The target was a bacterial DUF4157 domain-containing protein, of which this sequence may be a single domain: MSPQAFEALLPLACAWAEEQEQLILARGVRLTEAQMADALRIGIAFSDRVRLMKTDQIPLPKHPELRSVAQETGLLSPDTVGLTVRYGIYIHSTAWGARQLVVHELVHVRQYEQLGGFDAFLRKYLGECVTIGYPHAPLEQEAHVIAAKICP

The starting design was a 64-residue minibinder: NNLPEYTKEEFLDLISEFRKYVRKMEELERKGKMTPEQRKEYTEYLEKFKERAEEFRKALEAAQ

Predicted complex (target, then binder):
């Protein structure tokens, strides 16, 4: 998919993410004290807004084009155990309480804040996944590095 | 997952047409067969689609 075609889909990706965040804010839980300490160390400005939601299945977009992009980039697969959408974080039930995974997802919250909005974050992150490839995307690599440093 | 059924159905039709058209035009580009006129039409289509997608996003926000 070309960069221009990807740009045309960004509003749909943002709309989906906003819908997911609302579900997580309504049904999720606050960070524990230990998780809050990690969030503050990472440098999240509005860490008290973060909610975690345990799920047996990380949701896929129902829109066929969004689902295709997420699956083709490797961003969402059957093996996905964490997903950050703005201040909401899905954690797969099998990985609930895995500190390194939670810190990894919290880094994505910080990246979202640093880029000044979710549109900007998604444009950069999904753009990296489409052009470079999911595990090598600079934003994904940063999350891996920081999580490894915090969780020795 | 809680989108109004009417809005979902209408927008799914637009997404289906988008997918078909983009695949066609990108195949032409890959084969070097896209004319300058087709490229202009493709660019304008993508810009219009993005605008419609933003309208859909705003409608979802209003329905919250």
């Amino acid at each position: 998919m070309s960069p221009q075609a990807f740009e045309a889909l960004l509003p749909l990706a943002c709309a989906w993410a906003e819908e997911q965040e609302q579900l997580i804010l309504a049904r999720g839980v606050r960070l524990t004290e230990a998780q809050m300490a990690d969030a503050l160390r990472i440098g999240i400005a509005f860490s008290d807004r973060v909610r975690l939601m345990k799920t047996d299945q990380i949701p896929l977009p129902k829109h066929p084009e969004l689902r295709s992009v997420a699956q083709e980039t490797g961003l969402l697969s059957p093996d996905t155990v964490g997903l950050t959408v703005r201040y909401g974080i899905y954690i797969h039930s099998t990985a609930w309480g895995a500190r390194q995974l939670v810190v990894h997802e919290l880094v994505h919250v910080r990246q979202y804040e640093q880029l000044g909005g979710f549109d900007a974050f998604l444009r950069k992150y999904l753009g990296e996944c489409v052009t470079i490839g999911y595990p090598h995307a600079p934003l994904e690599q940063e999350a891996h590095v920081i999580a490894a440093k915090i969780c020795p | 997952n809680n989108l109004p059924e009417y809005t979902k159905e209408e927008f799914l039709d637009l997404i289906s047409e988008f997918r078909k058209y983009v695949r066609k035009m990108e195949e032409l580009e890959r084969k070097g067969k896209m004319t300058p006129e087709q490229r202009k039409e493709y660019t304008e289509y993508l810009e219009k689609f993005k605008e419609r997608a933003e309208e859909f996003r705003k409608a979802l926000e209003a329905a919250q």

Every structure and binding outcome here was computed, and none was measured.

The binder laid two helices against the target. From the first, Phe11, Ile15 and Phe18 covered a patch formed by target Ala5, Ala8, Leu9 and Leu12, while Arg19 paired with target Glu65 and Glu26 met the target's N-terminus. From the second, Leu46, Phe49, Ala53 and Phe56 followed the same target helix, and Lys50 and Arg57 formed salt bridges with acidic target residues.

## Variant 1: F49Y

The first mutation was F49Y, and the predicted outcome was a large loss of affinity. Binder Phe49 had rested against target Ala8 and Leu12, whereas the tyrosine variant could not be placed reliably. The added hydroxyl probably suited this nonpolar patch poorly, since burying it without a hydrogen-bond partner is costly. Phe49 stayed.

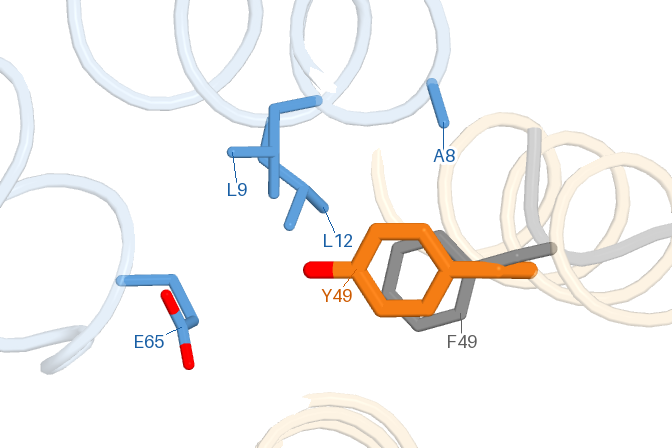
F49Y overlaid on the earlier pose, with the old side chain gray, the new one orange, and target Ala8, Leu9, Leu12 and Glu65 blue. Each close-up shows one of several predicted models, with close polar atoms joined by dashes; a bond that most other predictions lack is treated as absent in the text.

## Variant 2: K50A

Predicted binding after K50A was worse than that of the starting design. Binder Lys50 had formed a salt bridge with target Glu7 and lain across target Ala8 and Pro11. The alanine variant had no dependable pose, but the result suggested that these contacts outweighed any repulsion from nearby target Arg123. Lys50 was retained.

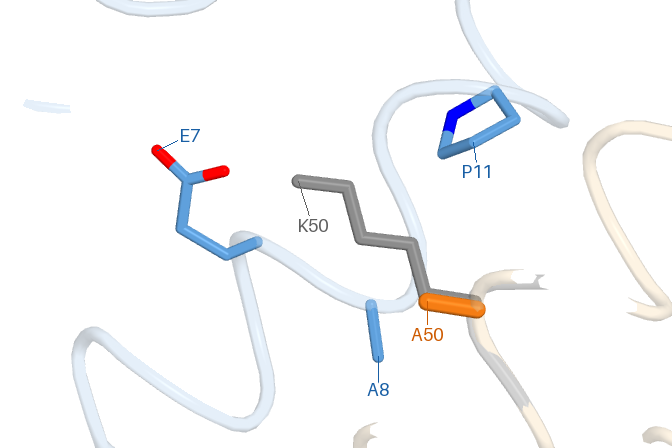
K50A overlaid on the earlier pose, beside target Glu7, Ala8 and Pro11.

## Variant 3: L12Y

Modelled binding with L12Y improved. Binder position 12, on the first helix, touched target His63 both before and after the mutation. An aromatic ring may have offered the histidine a broader, flatter surface than leucine had. Although binder Phe49 lost its contact with target Leu12, this became the best design so far.

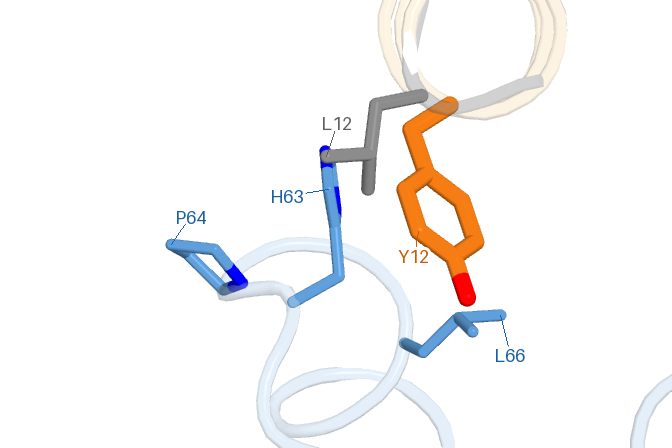
L12Y with target His63, Pro64 and Leu66.

## Variant 4: F11L/F56L

For binding to the target, F11L/F56L was predicted to be detrimental. The two binder phenylalanines, one on each helix, had converged on target Leu12. Afterwards binder Leu11 still reached it, but Leu56 made no lasting contact. Thinner coverage of this hydrophobic residue was a plausible cause, though neither mutation was tested alone. Both were dropped.

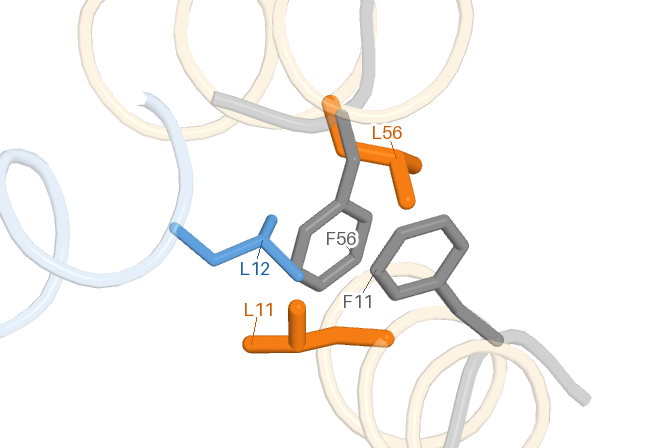
F11L/F56L around target Leu12.

## Variant 5: E61L

The sequence containing E61L was computed to bind the target more tightly. Neither glutamate nor leucine at this position, near the end of the binder's second helix, touched the target consistently, so direct contacts did not explain the gain. Binder Glu61 had been near target Glu18 in the starting model, and removing a negative charge there may have helped. Binder Phe49 also regained its contact with target Leu12. E61L was carried forward with L12Y.

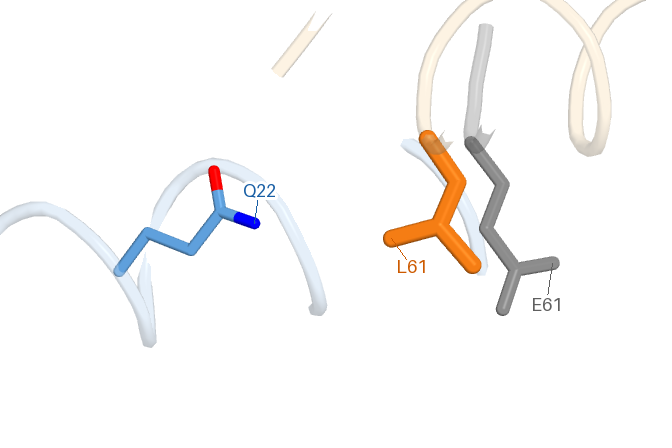
E61L with target Gln22.

## Variant 6: R19K/E54F

For R19K/E54F, the predicted outcome was a large drop in affinity. In the best design so far, binder Arg19 had formed salt bridges with target Glu65 and Glu72. Lysine kept the Glu65 bridge, a hydrogen bond to target Ser68 and contact with target Val69, but lost the Glu72 bridge and the packing against Glu65.

On the binder's second helix, Phe54 touched target Pro11 as glutamate had, so the large ring found no new partner. Either mutation could have contributed, and neither was kept.

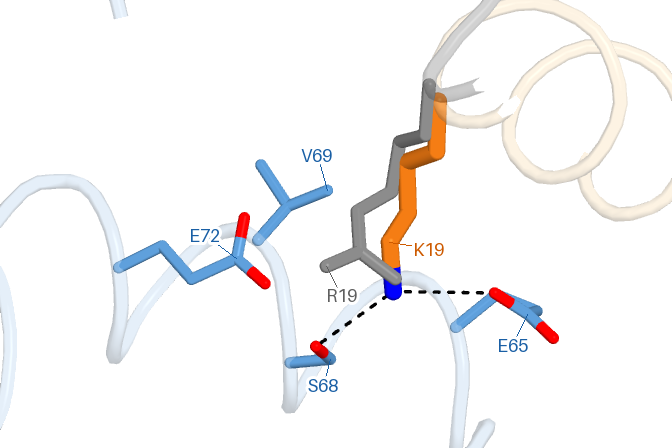
R19K with target Glu65, Ser68, Val69 and Glu72.

## Variant 7: L46N/R57V

After L46N/R57V, computed binding was far worse than that of the best design so far. Binder Leu46 had covered target Gln4, Ala5 and Ala8. Further along the second helix, Arg57 had stretched over target Pro11, Cys14 and Ala15 and paired with target Glu18 and Asp119.

No reliable bound arrangement emerged for the variant. Asparagine brought a polar amide to a largely nonpolar contact, and valine lacked arginine's reach and charge, so both were plausible causes. The pair was discarded.

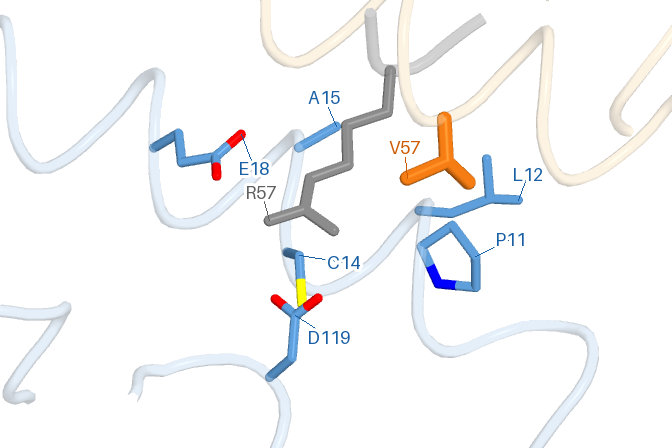
R57V overlaid on the earlier pose, with target Pro11, Leu12, Cys14, Ala15, Glu18 and Asp119.

## Variant 8: Y12F/F18Y

Predicted binding with Y12F/F18Y worsened sharply. Binder Phe12 stayed against target His63 and also touched target Lys62. Binder Tyr18 kept contact with target Ala5 and Leu9 and hydrogen-bonded to the Ala5 backbone, but exchanged target Ala8 for Glu65. Binder Glu26 also stopped packing against target Ser2.

Accommodating the hydroxyl may have shifted the ring at position 18 on its nonpolar patch, although the two mutations could not be separated. The binder kept Tyr12 and Phe18.

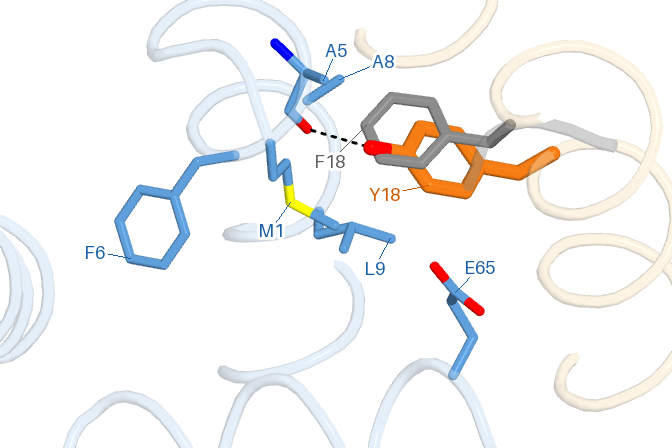
F18Y with target Met1, Ala5, Phe6, Ala8, Leu9 and Glu65.

## Variant 9: E54L

E54L was detrimental to modelled binding. Binder Leu54 preserved the contact with target Pro11 and removed a negative charge near target Asp119, but binder Lys50 no longer lay against that proline. Glu54, one helical turn away, may have helped position the lysine, something the phenylalanine tried earlier would also have been ill suited to do. Glu54 remained.

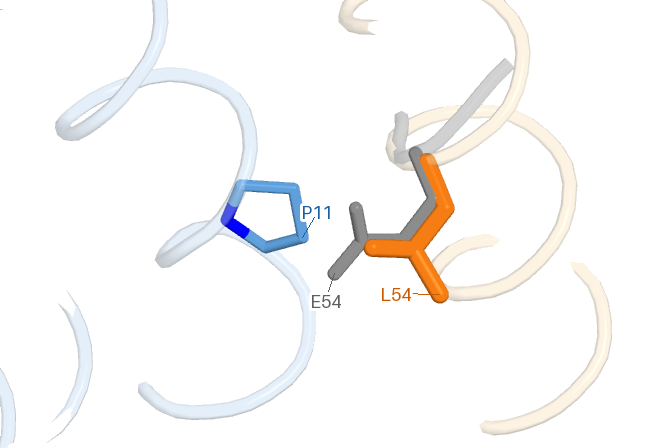
E54L beside target Pro11.

## Variant 10: E26Y

The sequence containing E26Y was predicted to bind much more loosely. Binder Glu26, late in the first helix, had nestled against target Met1 and Ser2 and hydrogen-bonded to both the backbone and the side chain of Ser2. Tyrosine made no persistent target contact. A bulky phenol apparently could not replace a compact carboxylate at this polar site, and the mutation was set aside.

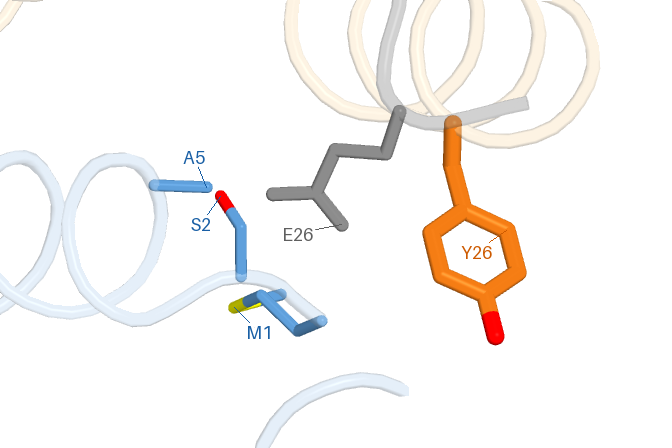
E26Y with target Met1, Ser2 and Ala5.

## Variant 11: A53L

A53L came next, and its predicted outcome was a steep fall in affinity. The methyl group of binder Ala53 had fitted against target Pro11 and Leu12. With leucine, the binder's position on the target was uncertain. The likeliest reading was that the helices approached too closely here to admit a larger side chain. Ala53 was kept.

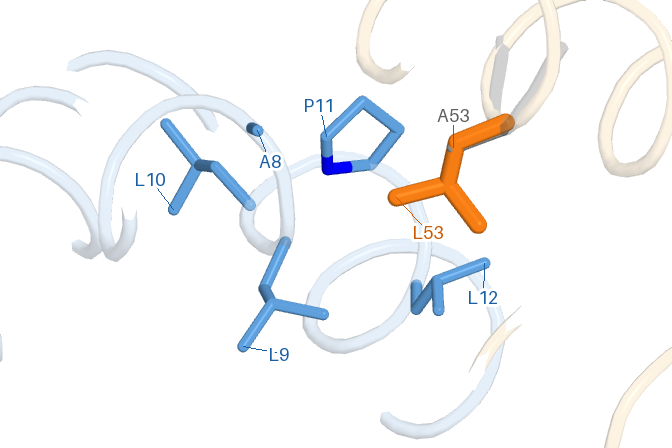
A53L overlaid on the earlier pose, beside target Ala8, Leu9, Leu10, Pro11 and Leu12.

## Variant 12: F11M

Expected binding after F11M was better than that of the best design so far. Binder Met11 contacted target Leu12 as phenylalanine had, and binder Phe56 regained its contact with the same residue. Flexible methionine may have let the side chains settle more comfortably around it. Position 11 evidently did not require a ring, though leucine there had only been tested alongside F56L. F11M joined L12Y and E61L.

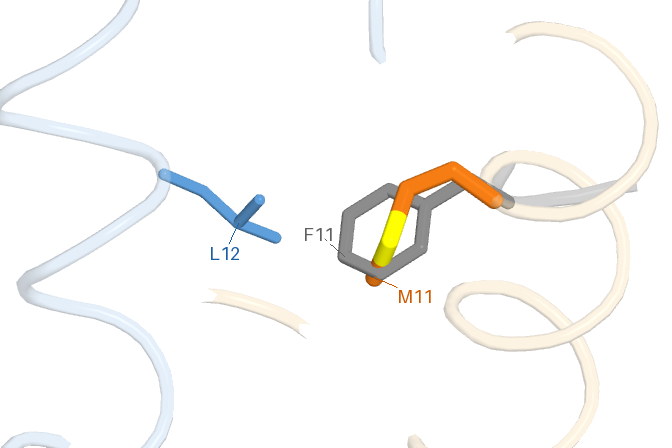
F11M beside target Leu12.

## Variant 13: E26Q

Computed binding with E26Q worsened. Binder Gln26 only grazed target Met1 and Ser2, and the hydrogen bonds made by glutamate were gone. Because glutamine is nearly the same size, this result and that of E26Y pointed to the carboxylate itself, a strong acceptor for backbone NH and serine hydroxyl groups. Glu26 stayed.

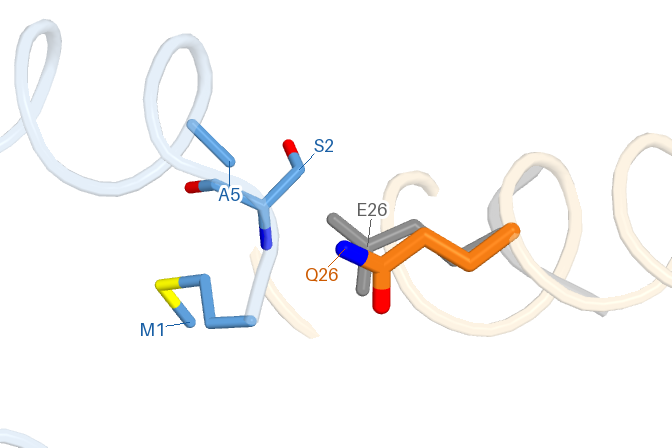
E26Q with target Met1, Ser2 and Ala5.

## Variant 14: I15L

For predicted binding, I15L was roughly neutral. Binder Ile15, midway along the first helix, had touched target Leu12 and His63. Leucine kept both and also reached target Glu65 and Leu66, without a clear benefit. Either aliphatic shape seemed to fill the space adequately, and Ile15 was retained.

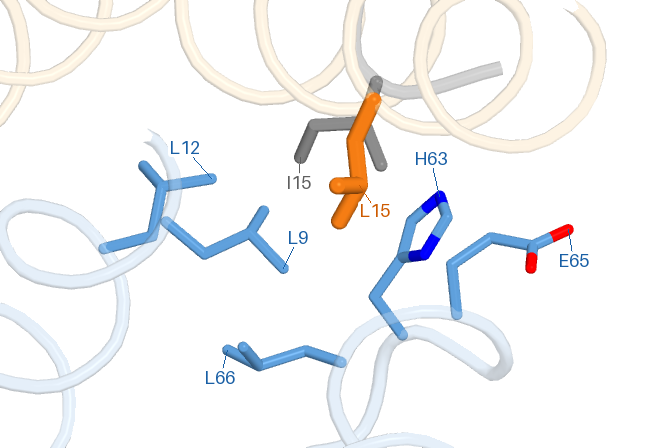
I15L with target Leu9, Leu12, His63, Glu65 and Leu66.

## Variant 15: R19F/L61K

The sequence containing R19F/L61K was modelled as binding more tightly. Binder Arg19 had by now engaged only target Glu65. Phenylalanine gave up that salt bridge but packed among target Met1, Leu9, Glu65, Leu66 and Val69, a mostly hydrophobic group. Binder Leu61 had come to rest against target Glu18, and lysine kept that contact while adding a salt bridge.

Elsewhere, binder Tyr12 reached target Pro64, and the backbone of binder Ser16 hydrogen-bonded to target His63. Binder Glu54 was no longer close to target Asp119, and binder Phe56 lost contact with target Leu12. Both hydrophobic burial and charge pairing could have helped, but their shares were unresolved. The pair was kept.

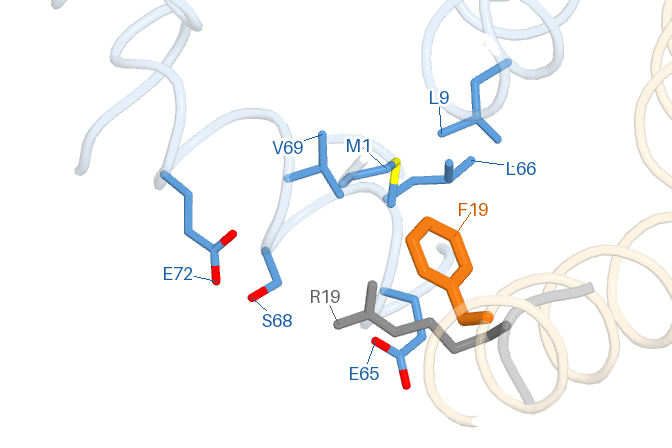
R19F with target Met1, Leu9, Glu65, Leu66, Ser68, Val69 and Glu72.

## Variant 16: T43H

Predicted binding with T43H held about level. Binder Thr43, on the second helix, had only brushed target Gln4, and histidine found no steady partner. The position appeared too peripheral for this mutation to matter, so Thr43 remained.

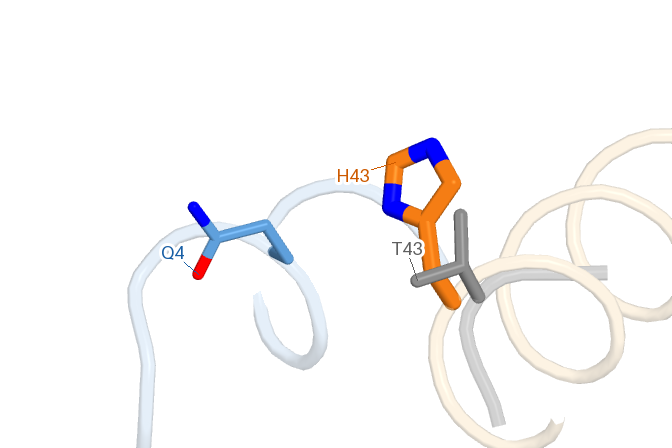
T43H with target Gln4.

## The final design

The best design overall was variant 15, which differed from the start by F11M/L12Y/R19F/E61K. It was predicted to bind far better than the starting design, with a confidently modelled interface.

Its sequence was: NNLPEYTKEEMYDLISEFFKYVRKMEELERKGKMTPEQRKEYTEYLEKFKERAEEFRKALKAAQ

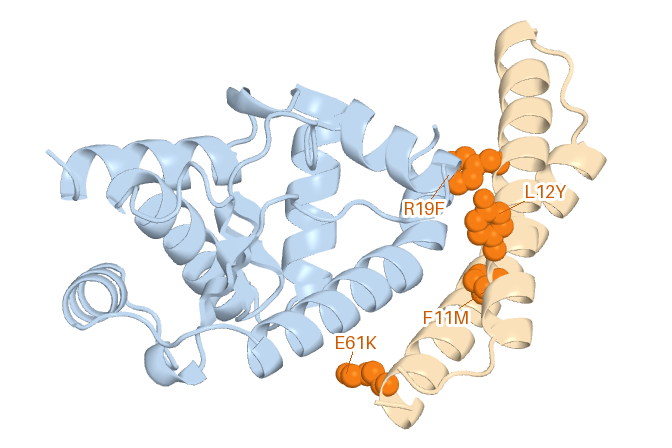
The final complex, with the target pale blue, the binder pale orange, and the side chains that differ from the start as orange spheres.

## What the predictions favored

The predictions favored a nonpolar core over target Ala5, Ala8, Leu9, Pro11 and Leu12. On the binder, this meant phenylalanine at 18 and 49, methionine at 11, isoleucine or leucine at 15, leucine at 46 and a small alanine at 53. Tyrosine at 12 and phenylalanine at 19 extended the packing toward target His63, Leu66 and Val69.

Around that core they favored charged binder side chains with specific partners: Glu26 for target Ser2, Lys50 for target Glu7, Arg57 for target Glu18 and Asp119, and Lys61 for target Glu18. Support for binder Phe18, Phe19, Leu46, Arg57 and Lys61 came from paired mutations and was less certain.

The binder changes to avoid were a hydroxyl on the ring at 49 and possibly 18, extra bulk at 53, loss of the carboxylate at 26, truncation of Lys50 and possibly Arg57, and hydrophobic replacement of Glu54.